Designing a nanobody against a bacterial monooxygenase

The target is an antibiotic biosynthesis monooxygenase from Pseudomonadota: MTIGVVAKLKIKAGHEKEFETVFGELQAAVRANEPGTKQYDLFRSKTDPQTYVVMEQYADAAALDAHRKMPHMAATGPKLMPLLDGAPVIEASDKIS

The starting nanobody, numbered sequentially rather than by an antibody scheme: EVQLVESGGGLVQPGGSLRLSCAASGRTSDTNYMGWFRQAPGQEREFVALIATSGGTTDYSDSAKGRFTISRDNAKNTVYLQMNSLKPEDTGVYFCAALIDWRTQPDYWGQGTQVTVSS

The two are predicted to dock like this:
Amino acid sequence: MTIGVVAKLKIKAGHEKEFETVFGELQAAVRANEPGTKQYDLFRSKTDPQTYVVMEQYADAAALDAHRKMPHMAATGPKLMPLLDGAPVIEASDKIS
Amino acid sequence: EVQLVESGGGLVQPGGSLRLSCAASGRTSDTNYMGWFRQAPGQEREFVALIATSGGTTDYSDSAKGRFTISRDNAKNTVYLQMNSLKPEDTGVYFCAALIDWRTQPDYWGQGTQVTVSS
């Protein structure tokens, strides 16, 4: 069962470009090394320029579990945590159609 | 499977200090973060502090900043929380937690250690 994940991230004012750069490195690593990750895209809110949404799709629960455990995820967390304005808001859902 | 065992809780007067310890065992290779949460009676667990197991990056709740310090002994798979300038509001059960992914709820919890700060 395909799993969709929406992650909403608010970035500290003035750090948006650094966030986008770090995220781009993560995204490239995900796309190169995670065949089970079908979507990993960054969106910026049209109403709040400090808010971003990551839209993610995983082939199944095992693919999501593998993504969470990848070395590039572990390496990226410490780079992103200082840039966030508050905790991420994460929603995981089953694909229905 | 990861097991987390907390120690170091107790009764302390306001302004005092305590050092909590959390020993991790089991299959810890996938746990990239360790941290502390606390829970007062009738309330939800609240975040206190987090440390990355690689690189040592830390994060703190607003209530912990400046008073609490999280640290890690990689050789022992042990995380510490040094709590200074304790206040009655810090009273609660302190839970060690381990996370695979810093974005989500903890994947593993300890059983908790009681910290009581009474005037």

All structures and binding outcomes here are computational predictions, and none comes from a laboratory measurement.

Q: How does the nanobody fare with methionine in place of Tyr33 in CDR1 and glycine in place of Arg103 in CDR3?

A: It ranks lower than the start. Tyr33 lay against target Met81, while Arg103 formed a salt bridge with target Glu56 and rested on Ile90. The candidate has no reliable placement on the target. Glycine cannot replace that charge or reach, though either mutation could be responsible.

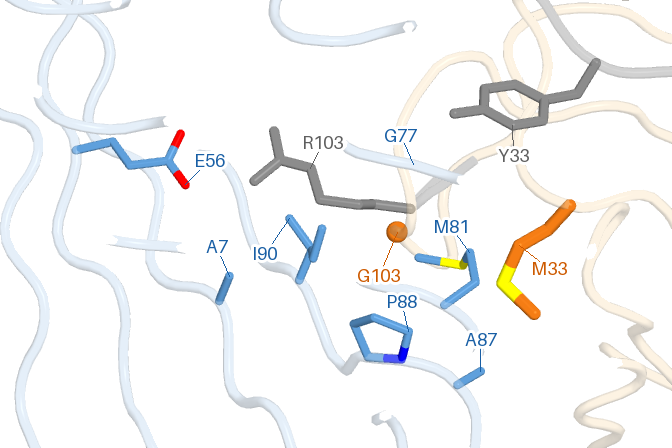
Glycine in place of Arg103 and methionine in place of Tyr33 near target Glu56, Met81 and Ile90, with old side chains gray, new ones orange and target residues blue. The close-ups each come from a single predicted structure, whose polar contacts are dashed; the text goes by what most predictions agree on, which may be fewer bonds.

Q: What about leucine in place of Asn32 in CDR1 and serine in place of Ile100 in CDR3?

A: The ranking is essentially unchanged, so the starting design stays. Position 32 moves from target Ala74 to Arg68, and Ser100 only grazes Arg68, where isoleucine covered both it and Lys69. The nanobody shifts: its Phe37, Phe47 and Leu50 meet target Met81, Pro82 and Pro78, respectively, while its Asp30, Thr104 and Asp107 lose polar links to target Lys69 or Arg68. These gains and losses may cancel.

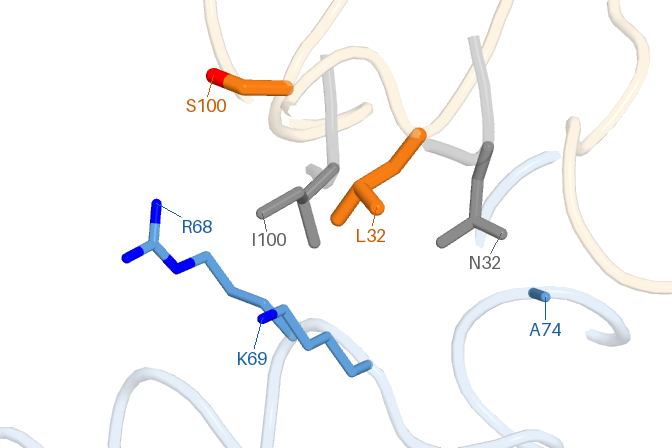
Leucine in place of Asn32 and serine in place of Ile100, with target Arg68, Lys69 and Ala74.

Q: What follows from glycine in place of Thr57 in CDR2 and tyrosine in place of Asp101 in CDR3?

A: The pair is expected to hurt. Thr57 touched target Pro78, and Asp101 made a salt bridge with target Arg68. Glycine offers no side chain and tyrosine no negative charge, which may explain why the new complex cannot be modelled with confidence.

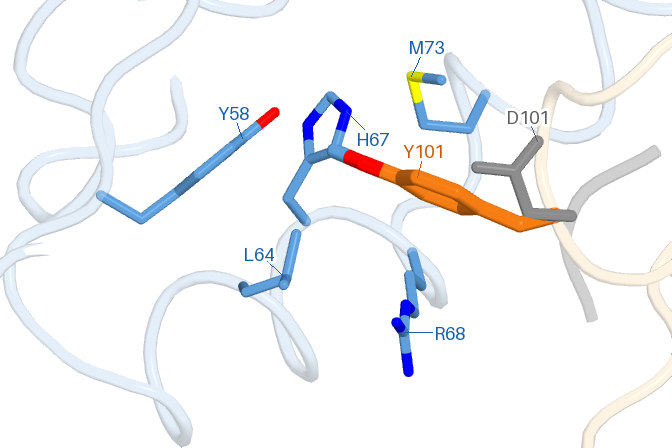
Tyrosine in place of Asp101, with target His67, Arg68 and Met73.

Q: Suppose the nanobody has lysine in place of Tyr33 and, in CDR2, proline in place of Ser54?

A: This is predicted to weaken binding. Tyr33 contacted target Met81, Ser54 only brushed target Pro78, and the candidate's position is uncertain. Lysine could bring an unwelcome charge to a nonpolar surface, or proline could distort the loop.

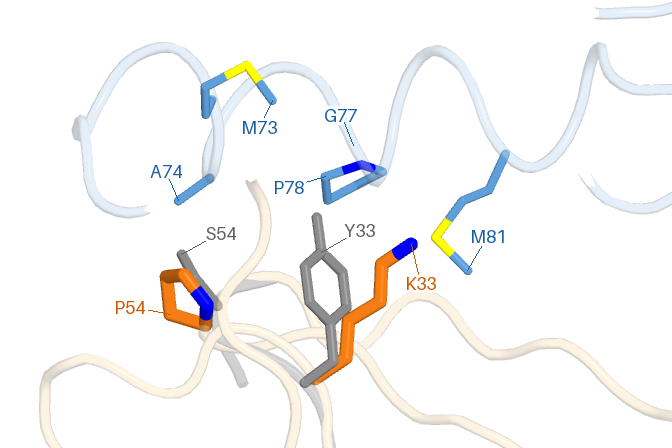
Lysine in place of Tyr33 and proline in place of Ser54, laid onto the earlier pose near target Pro78 and Met81.

Q: What is the effect of valine in place of Tyr33 with phenylalanine in place of Leu50 in CDR2?

A: The candidate ranks lower. Both original residues faced target Met81, Leu50 only loosely, and no dependable arrangement emerges for their replacements. Both new side chains are hydrophobic, so shape may be the difficulty, but the contacts cannot tell us.

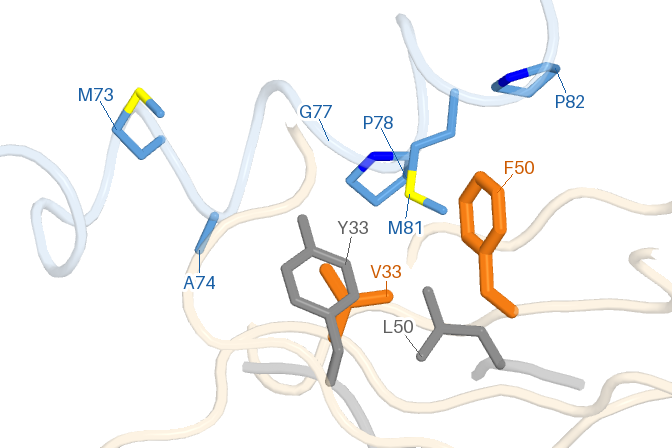
Valine in place of Tyr33 and phenylalanine in place of Leu50, with target Gly77, Pro78 and Met81.

Q: How does CDR3 respond to glutamate in place of Arg103 and aspartate in place of Pro106?

A: Binding is predicted to weaken. Arg103 paired with target Glu56, whereas Pro106 had no lasting contact. The candidate's pose is unresolved, but glutamate would plausibly be repelled by Glu56. Removing proline might also loosen the loop.

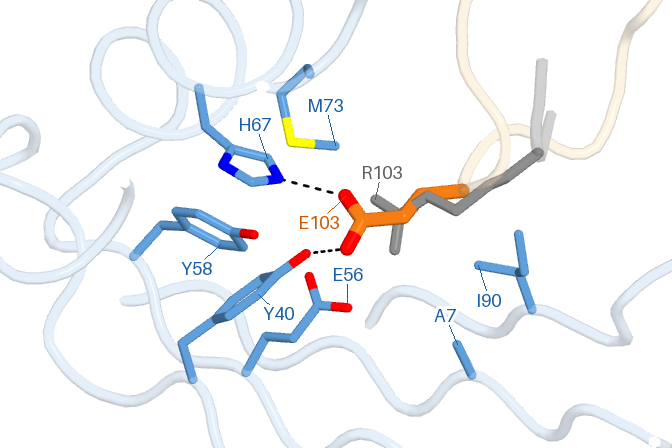
Glutamate in place of Arg103, with target Tyr40, Glu56 and Ile90.

Q: What happens with threonine in place of Asn32 and, in CDR3, arginine in place of Trp102?

A: These mutations are expected to hurt. Asn32 touched target Ala74, and Trp102 spread across target Gly77, Leu80, Met81, Leu84 and Pro88. The candidate finds no convincing fit, perhaps because charged arginine is a poor substitute for a broad ring on such a greasy surface.

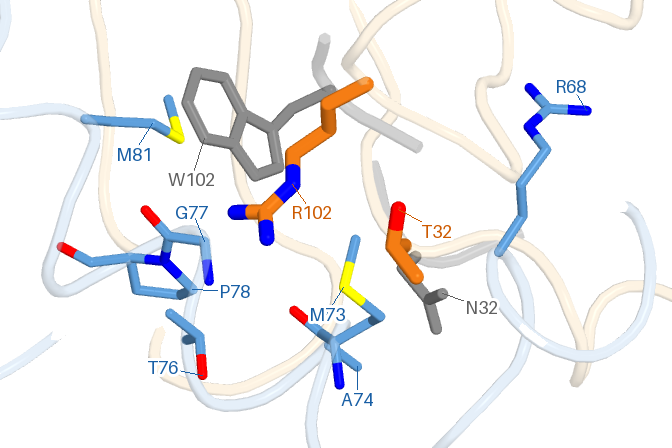
Arginine in place of Trp102 and threonine in place of Asn32, laid onto the earlier pose near target Ala74, Gly77 and Met81.

Q: And threonine in place of Trp102, with glutamine in place of Asp107 in the same loop?

A: This candidate also ranks below the start. Threonine is too small to cover tryptophan's hydrophobic patch, and neutral glutamine cannot keep Asp107's salt bridge to target Arg68. Either loss could account for the uncertain placement.

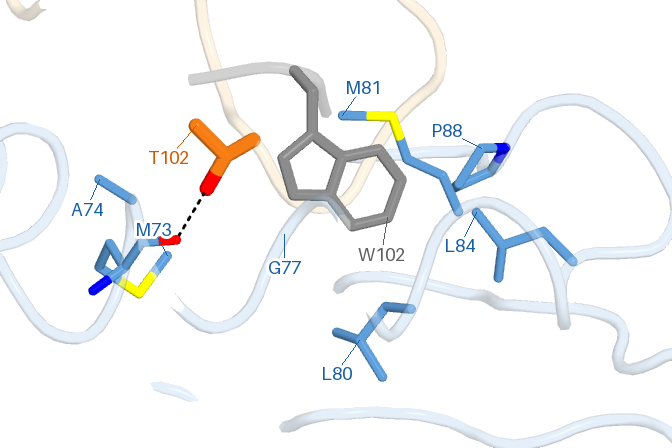
Threonine in place of Trp102, with target Leu80, Met81, Leu84 and Pro88.

Q: What comes of valine in place of Ala52 and alanine in place of Asp59, both in CDR2?

A: The candidate ranks far higher and becomes the best design so far. Ala52 only skimmed target Pro78, and Asp59 hardly reached Met81. Now Val52 sits against target Pro78, and Ala59 against Pro78 and Pro82. Nanobody Leu50 and Phe47 join in on these prolines.

Asn32 also gains a hydrogen bond to the target backbone at Arg68, although Asp30 loses its bridge to target Lys69 and Thr104 its bond to Arg68. Adding nonpolar bulk while removing a charge probably lets CDR2 settle on the proline rings, but the credit cannot be divided.

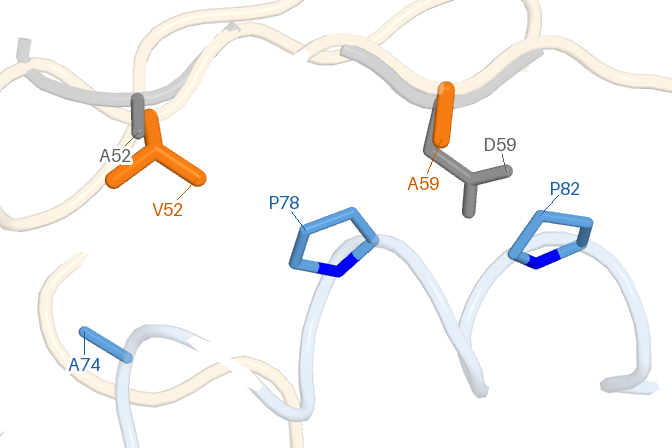
Alanine in place of Asp59 and valine in place of Ala52 near target Pro78 and Pro82, with the old binder laid onto the new pose.

Q: With Val52 and Ala59 kept, what do lysine in place of Arg103 and proline in place of Gln105 do in CDR3?

A: They are predicted to strengthen binding, and both carry forward. Arg103 bridged to target Glu56 while leaning on Met73 and Ile90. Lys103 keeps the bridge but packs against target Ala7, Leu9 and Tyr40, suggesting that its slimmer tip fits this pocket better. Pro105, like the glutamine, makes only glancing contact, though it may stiffen the loop. Nanobody Asp30 regains its bridge to target Lys69.

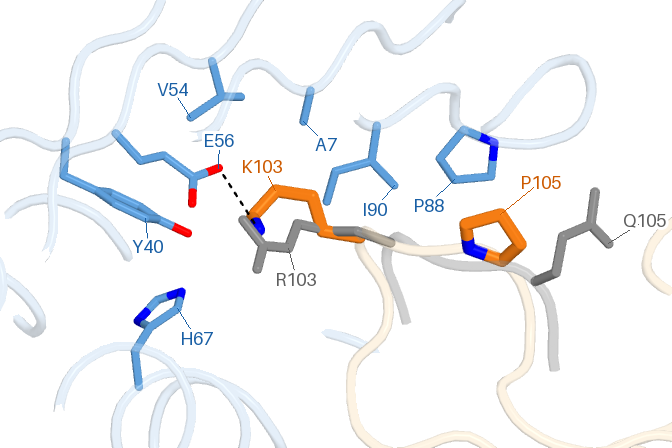
Lysine in place of Arg103 and proline in place of Gln105, with target Ala7, Tyr40, Glu56 and Pro88.

Q: How does that design fare with arginine in place of Val52 and tyrosine in place of Ile100?

A: It ranks much lower, and neither mutation is kept. Arg52 extends beyond target Pro78 to Ala74 and Ala75, and Tyr100 meets target Arg68 and Lys69 as isoleucine did. However, nanobody Asp30 loses Lys69, and Asp101 stops packing against Arg68. The larger side chains may displace neighbours, and arginine brings a charge to a nonpolar patch.

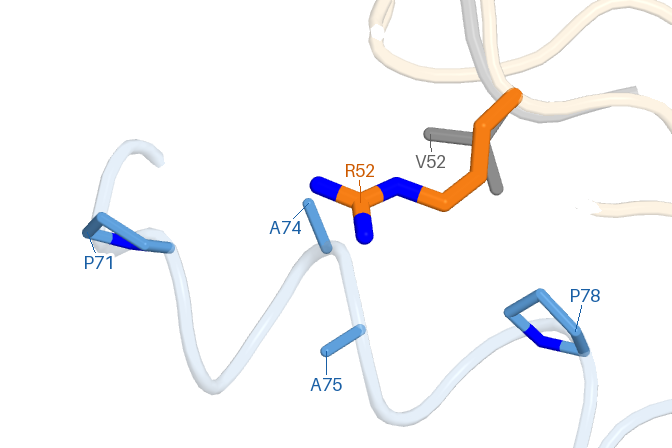
Arginine in place of Val52, with target Ala74, Ala75 and Pro78.

Q: What about leucine in place of Tyr33 and, in CDR3, serine in place of Thr104?

A: The pair is expected to help and gives the new best design so far. By this stage Tyr33 hydrogen-bonded to the target backbone at Met73, Ala74 and Gly77; Leu33 simply rests on Ala74. Ser104 gives up the hydrogen bond to target Arg68 that threonine had recovered, along with close contact with Ile90. Nanobody Lys103 gains target Met73, and Asn32 switches its backbone bond from Arg68 to Lys69.

These contacts do not readily explain the gain. Methionine, lysine and valine at 33 came with other mutations in an earlier design, so no simple size rule follows.

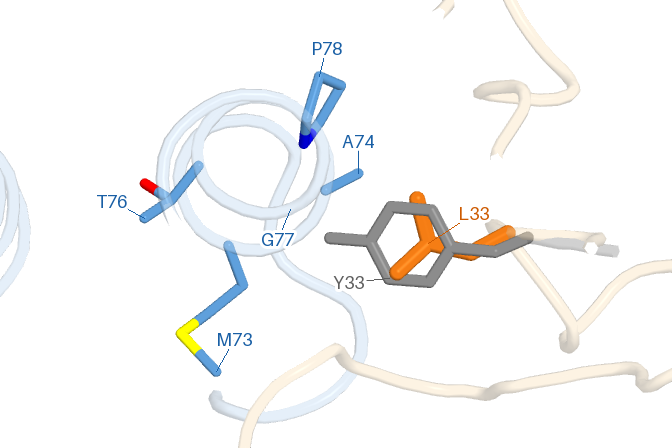
Leucine in place of Tyr33, with target Met73, Ala74 and Gly77.

Q: Keeping Leu33 and Ser104, what is the result of serine in place of Thr58 in CDR2 and asparagine in place of Asp107?

A: Binding is predicted to weaken. Position 58 stays marginal to target Pro78, while neutral Asn107 loses the salt bridge to target Arg68. Nanobody Ser104 picks up a hydrogen bond there, but Lys103 trades target Leu9, Tyr40 and Met73 for Ile90. The acid at 107 may help hold CDR3 in position.

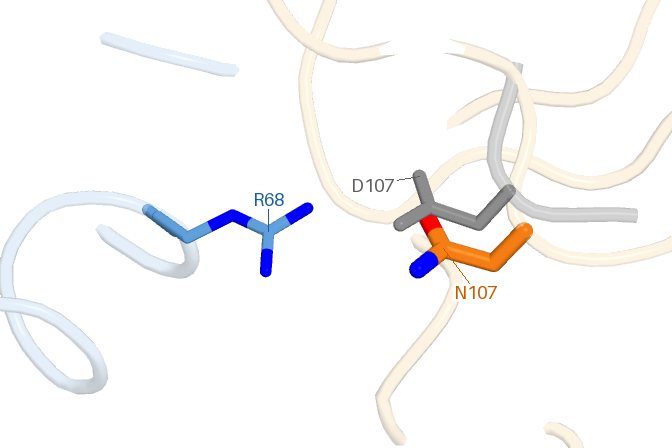
Asparagine in place of Asp107, with target Arg68.

Q: What happens to the best design so far with glutamate in place of Asp30 in CDR1 and glutamate in place of Ala59?

A: It ranks far lower. Glu30 preserves the bridge to target Lys69, and Glu59 still touches target Pro78 and Pro82, but nanobody Lys103 loses target Leu9, Tyr40 and Met73. Burying an acid against prolines is probably costly, consistent with the earlier gain when Asp59 was replaced, though Glu30 may contribute.

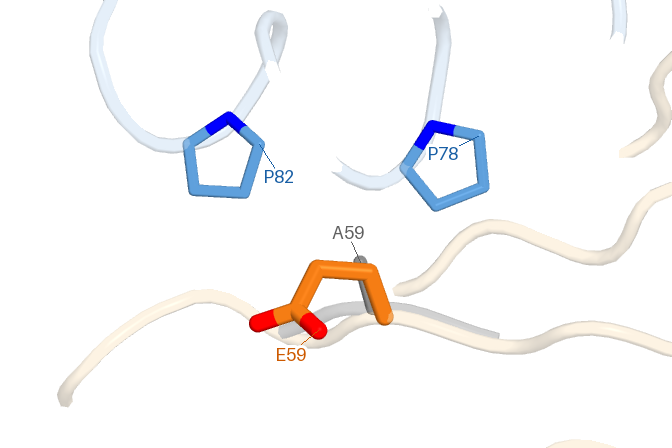
Glutamate in place of Ala59, with target Pro78 and Pro82.

Q: How do histidine in place of Asn32 and asparagine in place of Lys103 compare?

A: They are expected to hurt greatly. His32 lies against target Lys69 and Ala74 but lacks asparagine's hydrogen bond to the Lys69 backbone. Asn103 makes a hydrogen bond to target Glu56 instead of a salt bridge, and loses Ala7, Leu9, Tyr40 and Met73. It appears to lack both the length and the charge that suit this pocket.

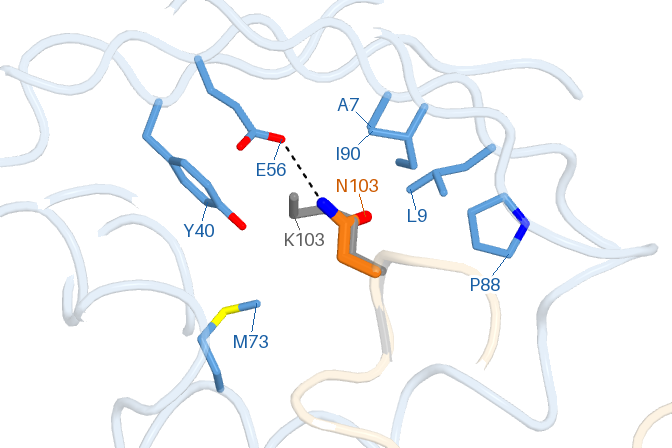
Asparagine in place of Lys103, with target Ala7, Leu9, Tyr40, Glu56 and Met73.

Q: What follows from glutamate in place of Leu50 and glutamate in place of Asp101?

A: A large weakening of binding is predicted. Glu50 retains leucine's contacts with target Gly77, Pro78 and Met81, and Glu101 retains the Arg68 bridge, yet nanobody Lys103 again loses target Leu9, Tyr40 and Met73. An acid at 50 likely sheds water without finding a charged partner, and the longer acid at 101 may also shift the loop.

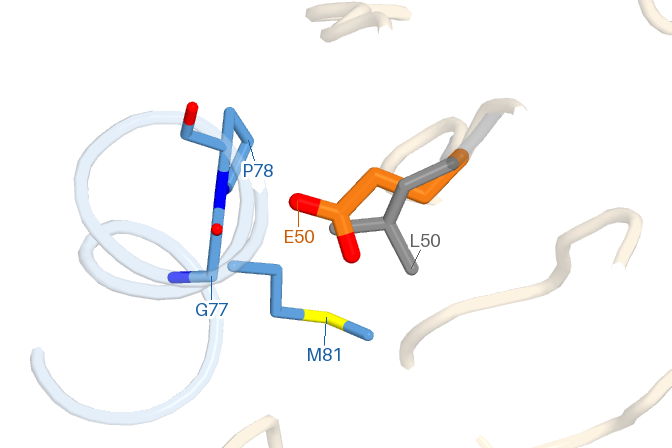
Glutamate in place of Leu50, with target Gly77, Pro78 and Met81.

The best design overall carries Leu33, Val52, Ala59, Lys103, Ser104 and Pro105. It ranks far above the start, and its interface is modelled with confidence.

Its sequence is: EVQLVESGGGLVQPGGSLRLSCAASGRTSDTNLMGWFRQAPGQEREFVALIVTSGGTTAYSDSAKGRFTISRDNAKNTVYLQMNSLKPEDTGVYFCAALIDWKSPPDYWGQGTQVTVSS

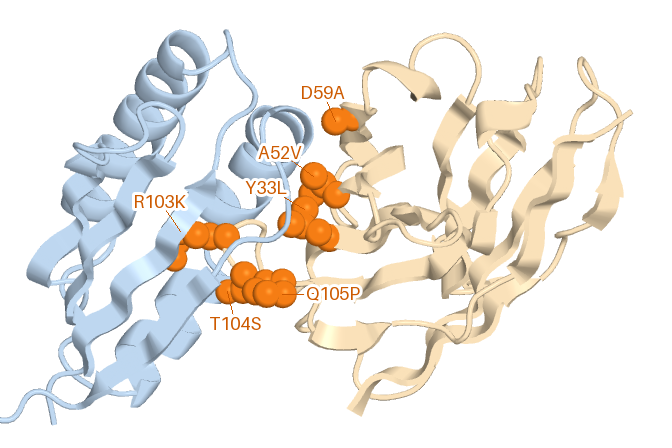
The final complex, with the target pale blue, the binder pale orange and side chains that differ from the start as orange spheres.

For this target, the predictions favor a hydrophobic face flanked by matched charges. Nanobody Phe47, Leu50, Val52, Ala59 and Leu99 cover the helical patch formed by target Pro78, Met81 and Pro82, with Leu33 nearby on Ala74. Trp102 supplies a large aromatic ring among target Leu9, Leu26, Met73, Leu80 and Met81. Position 103 favors a long, positive side chain, preferably lysine, to reach target Glu56. Nanobody aspartates at 101 and 107 pair with target Arg68, while Asp30 and Asn32 engage the side chain and backbone of Lys69.

Because mutations came in pairs, individual preferences remain inferences. The predictions argue against charges at nanobody positions 50, 52 and 59, replacing Trp102, a neutral or acidic residue at 103, and removing the acids that face target Arg68.